# A minibinder on the surface of a tick lipocalin

Our starting design is a helical minibinder of 70 residues. It lays its first helix across strands and loops of the target, a putative lipocalin from Rhipicephalinae ticks, while a later loop runs beside one of those strands. Every structure and binding outcome here is a computational prediction, and none comes from an assay.

Target sequence: MISVALFLCVLTVVKAGPRAPTTDYAEDSHFYAEQNLSVLIAIEEPLFVKQRNYKTNTTLTCLSATKIGDLGNNQYNYTLKARSGTINISYPVTMTANKTGNHTTYNAVIYKEDPDEPEMNHKIVTMNDNHTCFVLVRAKENSTHECFIVVTASSAKQDIPRRCQQVYDFYCPGNSTVLYNENCTA

Starting design: DDDDDDEDDAAIEEVIDFWLQLYILRRAANGEEPLSPEEVARYRRLIRRYLKRHGDVSSDDVFKLLDEAQ

Co-folded model of the target and the binder:
């Protein structure tokens, strides 16, 4: 009797408590350690966008960002690169660090993805332990999470690490467009 | 002998739109006058000619081209 009652209480607590499916991971304090912008900014090698679940007005592929330098005032200069057909594009962007919700450390960057897009917050949702992949979400419309996965250039030909893929699949609805292929260069 | 020319033409137009919009934003940030429709048309032709001669194009290259054409 007591053993069965204790077992049921433990099972009930565990089943009632695990992973709320529609929580905002980007603002969940349990994941703040995975959302620290300083980890992303410290990366010097190019970062490639592997995939995203939202469409833009362009057909650009091979999207990458490479840090140029620290501008001070929580601003960082990056070179963005992209490809349209056989034409490679390169231009600078300023990314401004930001704190959203109750974050006490920087968790987001404000920047313009391309000339036709407004400046938006891009919040880190998660990263893997090796710091080779990051899931980001941009300003949502109609409660839809618009996300992308970035990976380090040195790991870009490999499959997306499990942590980033699992969180992306859970947090980021809809079909994805793959933006990286083996011919991409930074 | 391929239809790649049609795809390349679409890519060229996309890149022209990209560079022109980025240039317009830079002018606005610098307090410069908006471009007239005639200037836009001329700058599009300049960018198109430049892209046909060059494979990889940075914003610095395009902005220098357009600034010199003013």
């Amino acid at each position: 009797m007591i053993s069965v009652a204790l077992f049921l209480c433990v099972l009930t607590v565990v089943k009632a408590g695990p992973r709320a499916p529609t929580t905002d991971y980007a603002e969940d304090s349990h994941f703040y350690a995975e959302q620290n912008l300083s980890v992303l900014i410290a990366i010097e090698e190019p970062l490639f966008v592997k995939q995203r679940n939202y469409k833009t007005n362009t057909t650009l592929t091979c999207l990458s960002a490479t840090k140029i330098g620290d501008l001070g005032n929580n601003q960082y200069n990056y070179t963005l690169k992209a490809r349209s057909g056989t034409i490679n594009i390169s231009y600078p962007v300023t990314m401004t660090a930001n704190k959203t919700g109750n974050h006490t450390t920087y968790n987001a960057v404000i920047y313009k993805e391309d000339p036709d897009e407004p400046e938006m917050n891009h919040k880190i949702v998660t990263m893997n332990d090796n710091h080779t992949c990051f899931v980001l979400v941009r300003a949502k419309e109609n409660s839809t999470h618009e996300c992308f996965i970035v990976v380090t250039a040195s790991s870009a030909k490999q499959d997306i690490p499990r942590r980033c893929q699992q969180v992306y699949d859970f947090y980021c609805p809809g079909n994805s467009t793959v933006l990286y292929n083996e011919n991409c260069t930074a | 002998d391929d239809d790649d020319d049609d795809e390349d033409d679409a890519a060229i137009e996309e890149v022209i739109d990209f560079w022109l919009q980025l240039y317009i934003l830079r002018r606005a940030a610098n307090g410069e006058e908006p471009l007239s429709p005639e200037e836009v048309a001329r700058y599009r032709r300049l960018i198109r000619r430049y892209l046909k001669r060059h494979g990889d194009v940075s914003s610095d290259d395009v902005f220098k081209l357009l600034d010199e054409a003013q």

Let's walk along helix 1. Its Glu14 hydrogen-bonds to the target's Thr59 and Ser84, and its hydrophobic side chains cover the target's Leu60, Ile87, Ile89, Tyr91 and Pro115. Further along the binder, Asp56, Val57 and Ser59 hydrogen-bond to the target strand carrying Asn88 and Ser90. All mutations are in the binder, each made on the best design so far.

## E14A + S58D

We begin with Glu14, which touches the target's Thr58 besides bonding to Thr59 and Ser84, and Ser58, which grazes the target's Ser90. Changing them to alanine and aspartate is predicted to be very harmful. No reliable binding pose emerges. Alanine cannot make glutamate's side-chain hydrogen bonds, a plausible cause, although the mutations come together.

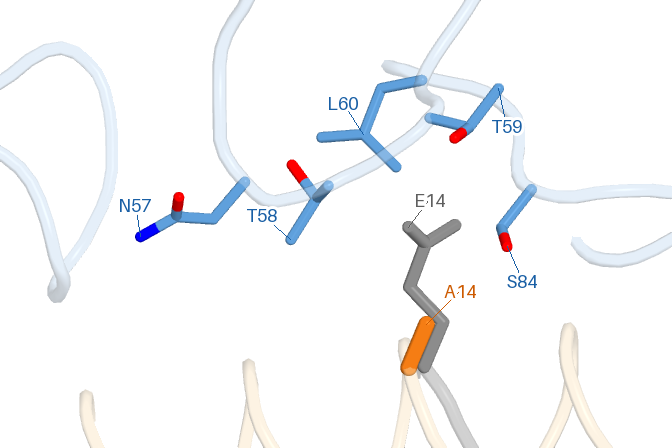
E14A beside target residues Thr58, Thr59 and Ser84, with the old side chain gray, the new one orange and the target's residues blue. The close-ups each come from a single predicted structure, whose polar contacts are dashed; a bond that most other predictions lack is treated as absent in the text.

## E14Y + L25F

Now Glu14, the partner of the target's Thr59 and Ser84, becomes tyrosine, and Leu25, which rests on the target's Lys112 and Pro115, becomes phenylalanine. This pair is predicted to be very harmful too, leaving the binder's placement uncertain. Either ring may be too bulky for its site.

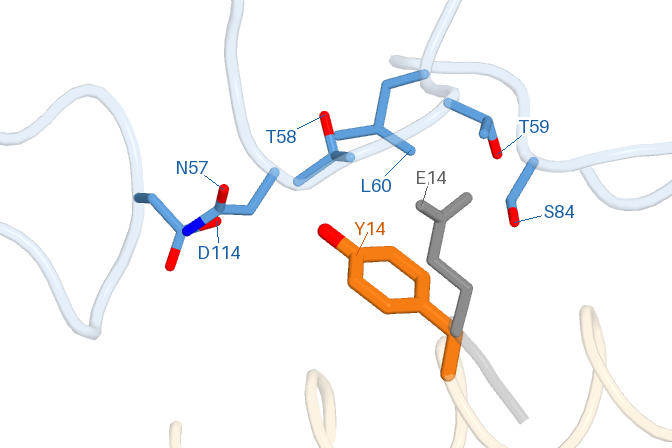
E14Y with target residues Thr58, Thr59, Leu60 and Ser84.

## A11L + E14Q

Ala11, lying against the target's Ser84, grows to leucine, while Glu14, bonded to that same serine, becomes its amide, glutamine. The combination is predicted to be severely harmful, with no dependable pose. Glutamine can still hydrogen-bond, so crowding by leucine is a reasonable suspicion.

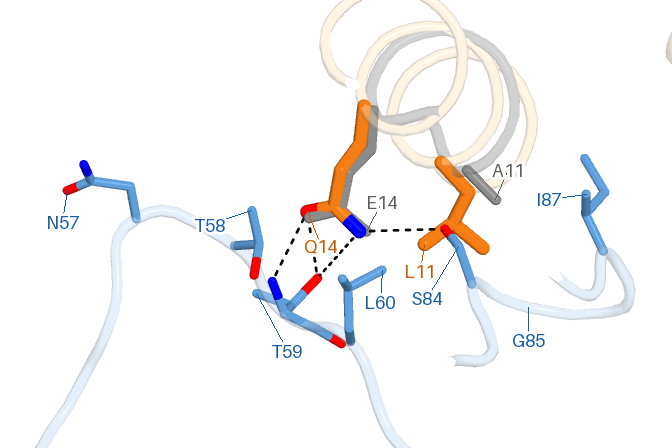
A11L + E14Q near target residues Thr59, Ser84 and Gly85.

## Q21Y + S59L

Gln21 touches the target's Pro115. Ser59, in helix 3, leans on the target's Tyr91 and pairs backbone to backbone with its Ser90. Putting in tyrosine and leucine, respectively, is predicted to be very harmful. We have no trustworthy complex to inspect, but larger side chains might hold the binder too far from the surface.

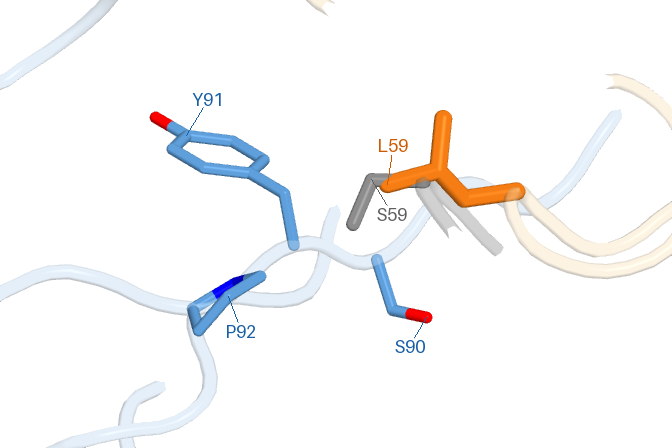
S59L beside target residues Ser90, Tyr91 and Pro92.

## F18M + L22V

Here methionine replaces Phe18, which reaches the target's Leu60, Ile89, Tyr91 and Pro115, and valine replaces Leu22, which shares the last two. These mutations are predicted to be harmful. Both positions lose the target's Tyr91, and the binder's Gln21 and Leu25 come away from its Pro115. A new backbone bond from binder Gly55 to target Asn88 apparently cannot make up for the thinner hydrophobic cover.

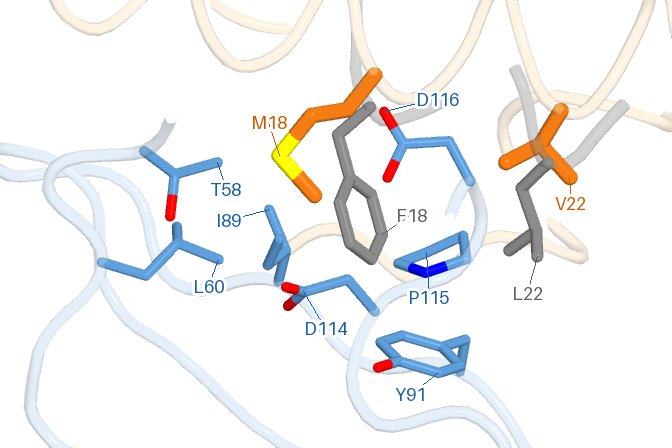
F18M + L22V among target residues Leu60, Ile89, Tyr91 and Pro115.

## A11V + V15I

Next come two small enlargements: Ala11, on the target's Ser84, becomes valine, and Val15, on the target's Ile87 and Ile89, becomes isoleucine. Together they are predicted to be very harmful. The binder finds no convincing position, which suggests that this part of the helix has little room to spare.

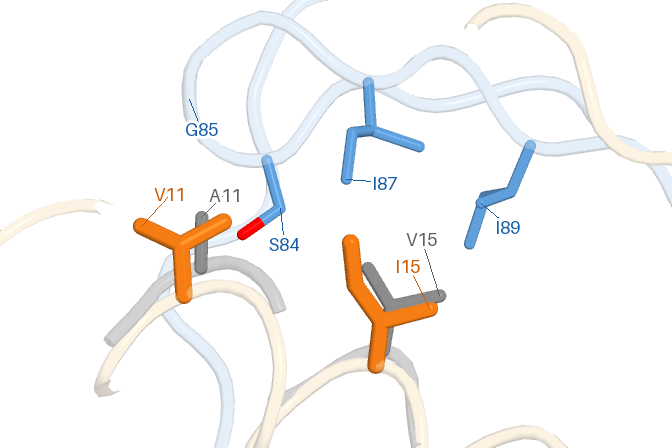
A11V + V15I with target residues Ser84, Ile87 and Ile89.

## L22V

What about valine alone in place of Leu22, over the target's Tyr91 and Pro115? It is predicted to be very harmful, and no reliable pose remains. Valine is shorter and less suited to a helix, so it probably bridges those rings poorly. The contacts do not explain why it fares less badly alongside F18M.

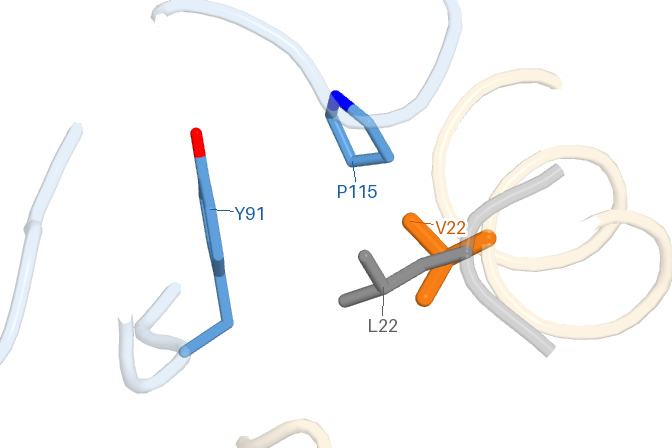
L22V beside target residues Tyr91 and Pro115.

## L25N

Still on the starting design, Leu25, in contact with the target's Lys112 and Pro115, becomes asparagine. This mutation is predicted to be helpful, and we carry it forward. Asn25 hydrogen-bonds to the backbone of the target's Pro115, while the binder's Val57 loses its backbone bonds to the target's Asn88 and Ser90. An amide can donate to an exposed carbonyl, which likely suits this loop better than a hydrophobic contact.

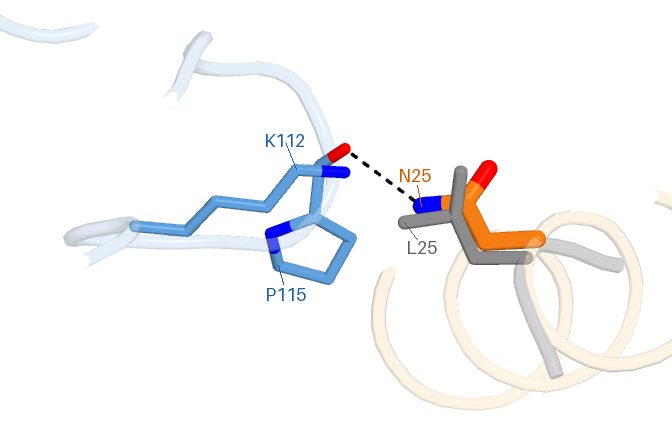
L25N beside target residues Lys112 and Pro115.

## V15A + N25D

Val15, over the target's Ile87 and Ile89, shrinks to alanine, and Asn25, bonded to the target's Pro115, becomes aspartate. The pair is predicted to be very harmful. Ala15 loses the target's Ile87. Asp25 forms a salt bridge with the target's Lys112 but gives up the backbone bond, since a carboxylate has no hydrogen to donate. That may be a poor trade, though neither mutation is isolated.

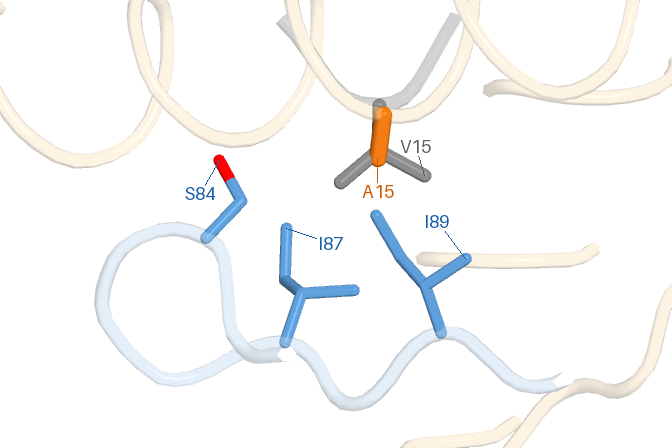
V15A with target residues Ser84, Ile87 and Ile89.

## S58D + D60Q

Ser58 only brushes the target's Ser90, and the binder's Asp60 has no lasting contact with the target. Turning them into aspartate and glutamine is predicted to be helpful, so both join L25N in the best design so far. Asp58 now settles against the target's Ser90, while Gln60 still lacks a steady partner. The closer fit or the relocated charge could contribute. This also points to E14A as the likelier problem in our first design.

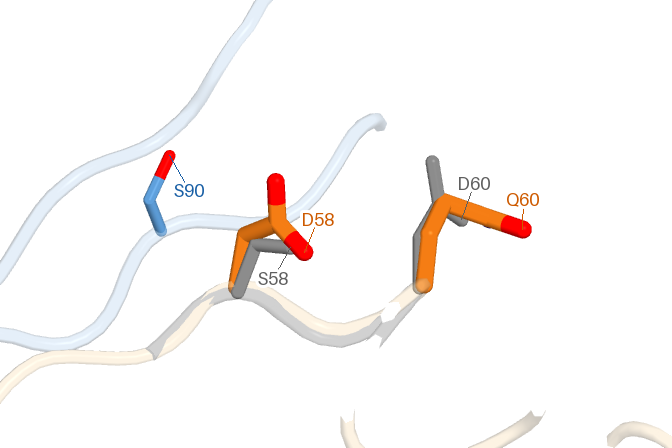
S58D + D60Q with target residue Ser90.

## A11L + D58Q

Leucine replaces Ala11 at the target's Ser84, and glutamine replaces Asp58 at the target's Ser90. The effect is predicted to be strongly harmful. Both new side chains merely skim the surface, and the binder's Ile12 leaves the target's Ile87, even as the binder's loop gains backbone bonds. Every enlargement of Ala11 has fared badly, always with a second mutation, suggesting that the helix needs to sit close here.

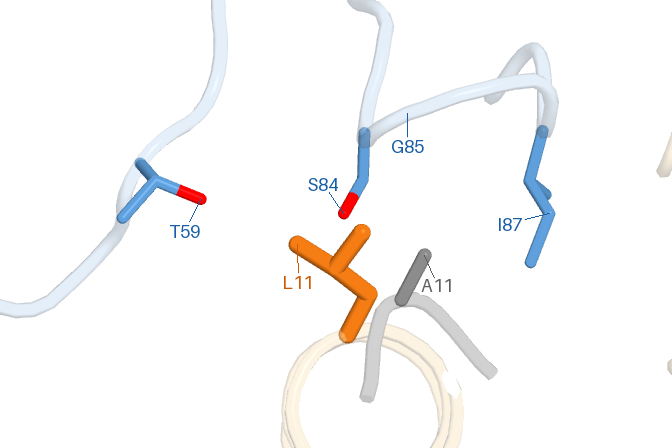
A11L near target residues Thr59, Ser84, Gly85 and Ile87.

## F18H + W19Y

Now for the central rings. Phe18, spanning the target's Leu60, Ile89, Tyr91 and Pro115, becomes histidine, and Trp19, on the target's Ile89 and Tyr91, becomes tyrosine. This exchange is predicted to be helpful, and both mutations stay.

His18 keeps all those partners except the target's Leu60, which the binder's Glu14 picks up. Tyr19 gives up the target's Tyr91, stays on Ile89 and hydrogen-bonds to the Ser90 backbone. Its hydroxyl may explain the gain by satisfying an exposed strand edge.

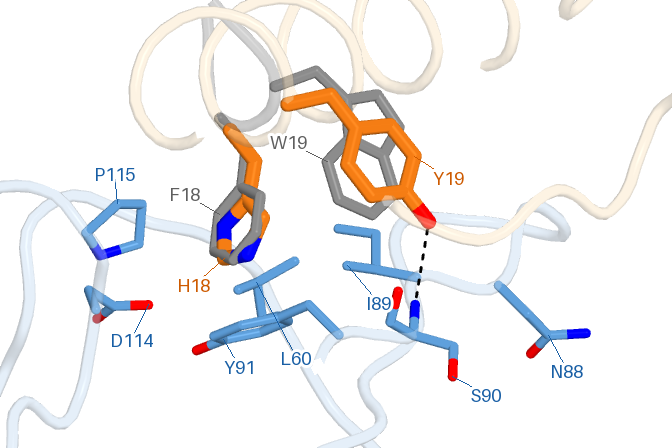
F18H + W19Y among target residues Leu60, Ile89, Ser90, Tyr91 and Pro115.

## V15A + H18F

Val15, on the target's Ile87 and Ile89, becomes alanine, while His18, on the target's Ile89, Tyr91 and Pro115, returns to phenylalanine. This is predicted to be harmless, with no clear gain, so the best design so far stands. Ala15 reaches both isoleucines and Phe18 adds the target's Leu60 and Asp114, though some contacts elsewhere disappear. Unless the effects cancel, histidine is dispensable, and N25D is the likelier culprit in the earlier V15A design.

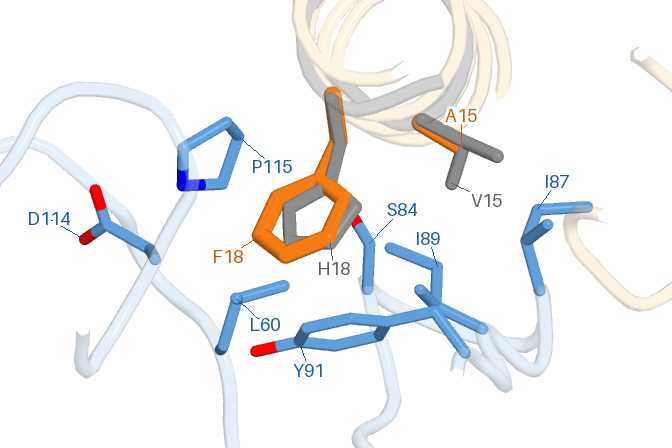
V15A + H18F with target residues Leu60, Ile87, Ile89, Tyr91 and Pro115.

## V15Y + D58Y

Tyrosine replaces both Val15, over the target's Ile87 and Ile89, and Asp58, against the target's Ser90. These mutations are predicted to be very harmful, and the binder cannot be placed with confidence. A large ring at position 15 probably overfills the space beneath the helix, though Tyr58 may contribute.

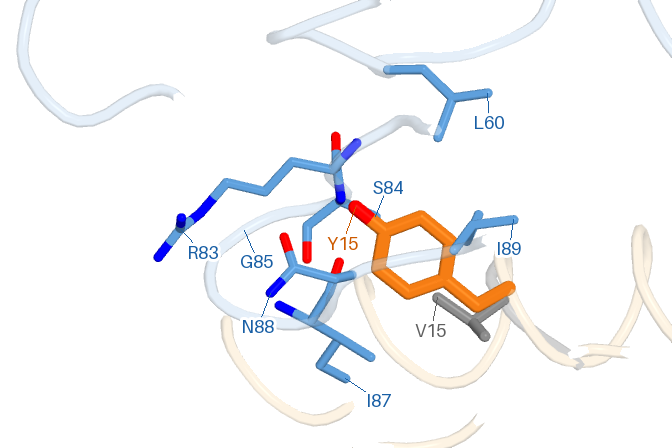
V15Y laid onto the earlier design's pose, near target residues Ser84, Ile87 and Ile89.

## I12M + E14Q

Ile12, touching the target's Ile87, becomes methionine, and Glu14, bonded to the target's Thr59 and Ser84, becomes glutamine. The pair is predicted to be harmless, leaving things about level, and is not carried forward. Met12 keeps the isoleucine contact and Gln14 keeps the hydrogen bonds. Position 14 therefore seems to need those bonds more than a charge, which strengthens our suspicion of leucine in A11L + E14Q.

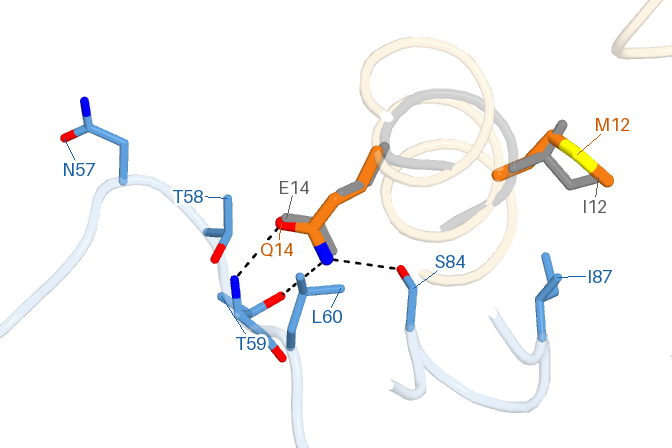
I12M + E14Q beside target residues Thr58, Thr59, Ser84 and Ile87.

## Q21I + D58Y

Gln21 now lies against the target's Pro115 and Asp116, and Asp58 against the target's Ser90. Substituting isoleucine and tyrosine is predicted to be harmful. Ile21 keeps its neighbours and Tyr58 adds the target's Tyr91 and Pro92, while the binder's Glu14 and Asp56 lose some packing. Perhaps a nonpolar side chain suits the target's charged Asp116 poorly, or the ring shifts the binder's loop.

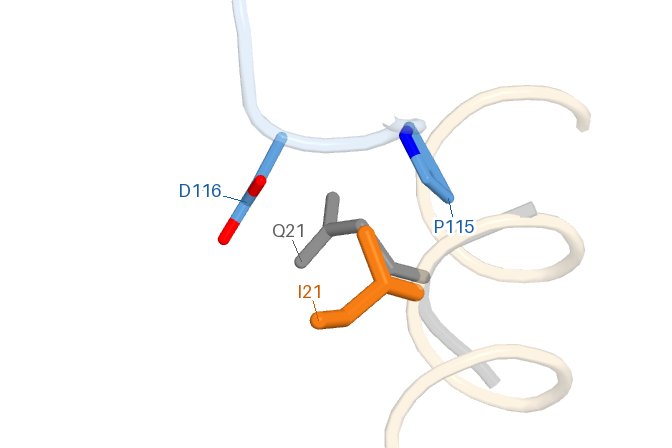
Q21I beside target residues Pro115 and Asp116.

## E14L

Glu14, nestled against the target's Thr58, Thr59, Leu60 and Ser84, becomes leucine. On its own, this mutation is predicted to be harmful. Leu14 makes only glancing contact with the target's Thr59 and Ser84, and the hydrogen bonds from this position are gone. That supports the inference that this site wants a polar partner.

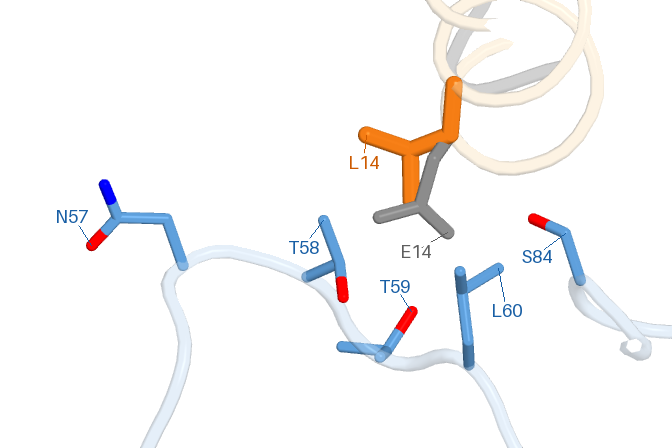
E14L among target residues Thr58, Thr59, Leu60 and Ser84.

## L25N + S58D + D60Q + F18H + W19Y

The best design overall carries these five mutations. It is predicted to be far better than the start, and its interface is modelled with confidence.

Final design: DDDDDDEDDAAIEEVIDHYLQLYINRRAANGEEPLSPEEVARYRRLIRRYLKRHGDVDSQDVFKLLDEAQ

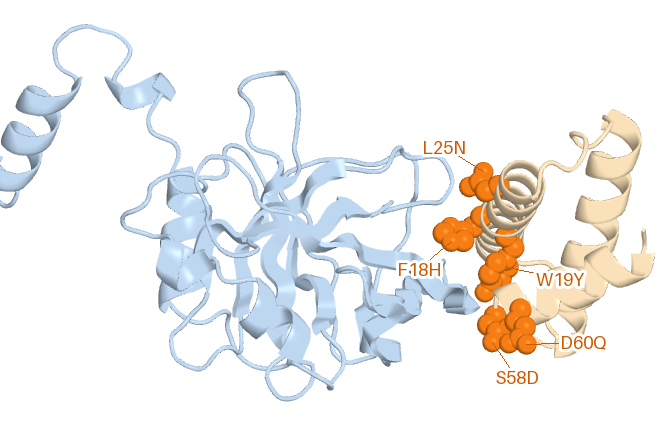
The whole final complex, with the target pale blue, the binder pale orange and the side chains that differ from the start as orange spheres.

So what does this target want? The predictions favor a helix that sits close, with a small residue at binder position 11 and valine, or perhaps alanine, at 15. They favor glutamate or glutamine at 14 to hydrogen-bond with the target's Thr59 and Ser84. Over the target's Ile89, Tyr91 and Pro115, they favor histidine or phenylalanine at binder position 18 and leucine at 22.

Around that centre, they favor hydrogen bonds to the target's backbone, from the binder's Asn25 and probably Tyr19. The binder's Asp56 and Ser59 hold the target strand, with Asp58 and Gln60 favored as a pair.

They argue against shortening Leu22 or making position 14 nonpolar. Less certainly, because those mutations come in pairs, they also disfavor aspartate at 25 and extra bulk at binder positions 11, 15, 21, 58 and 59.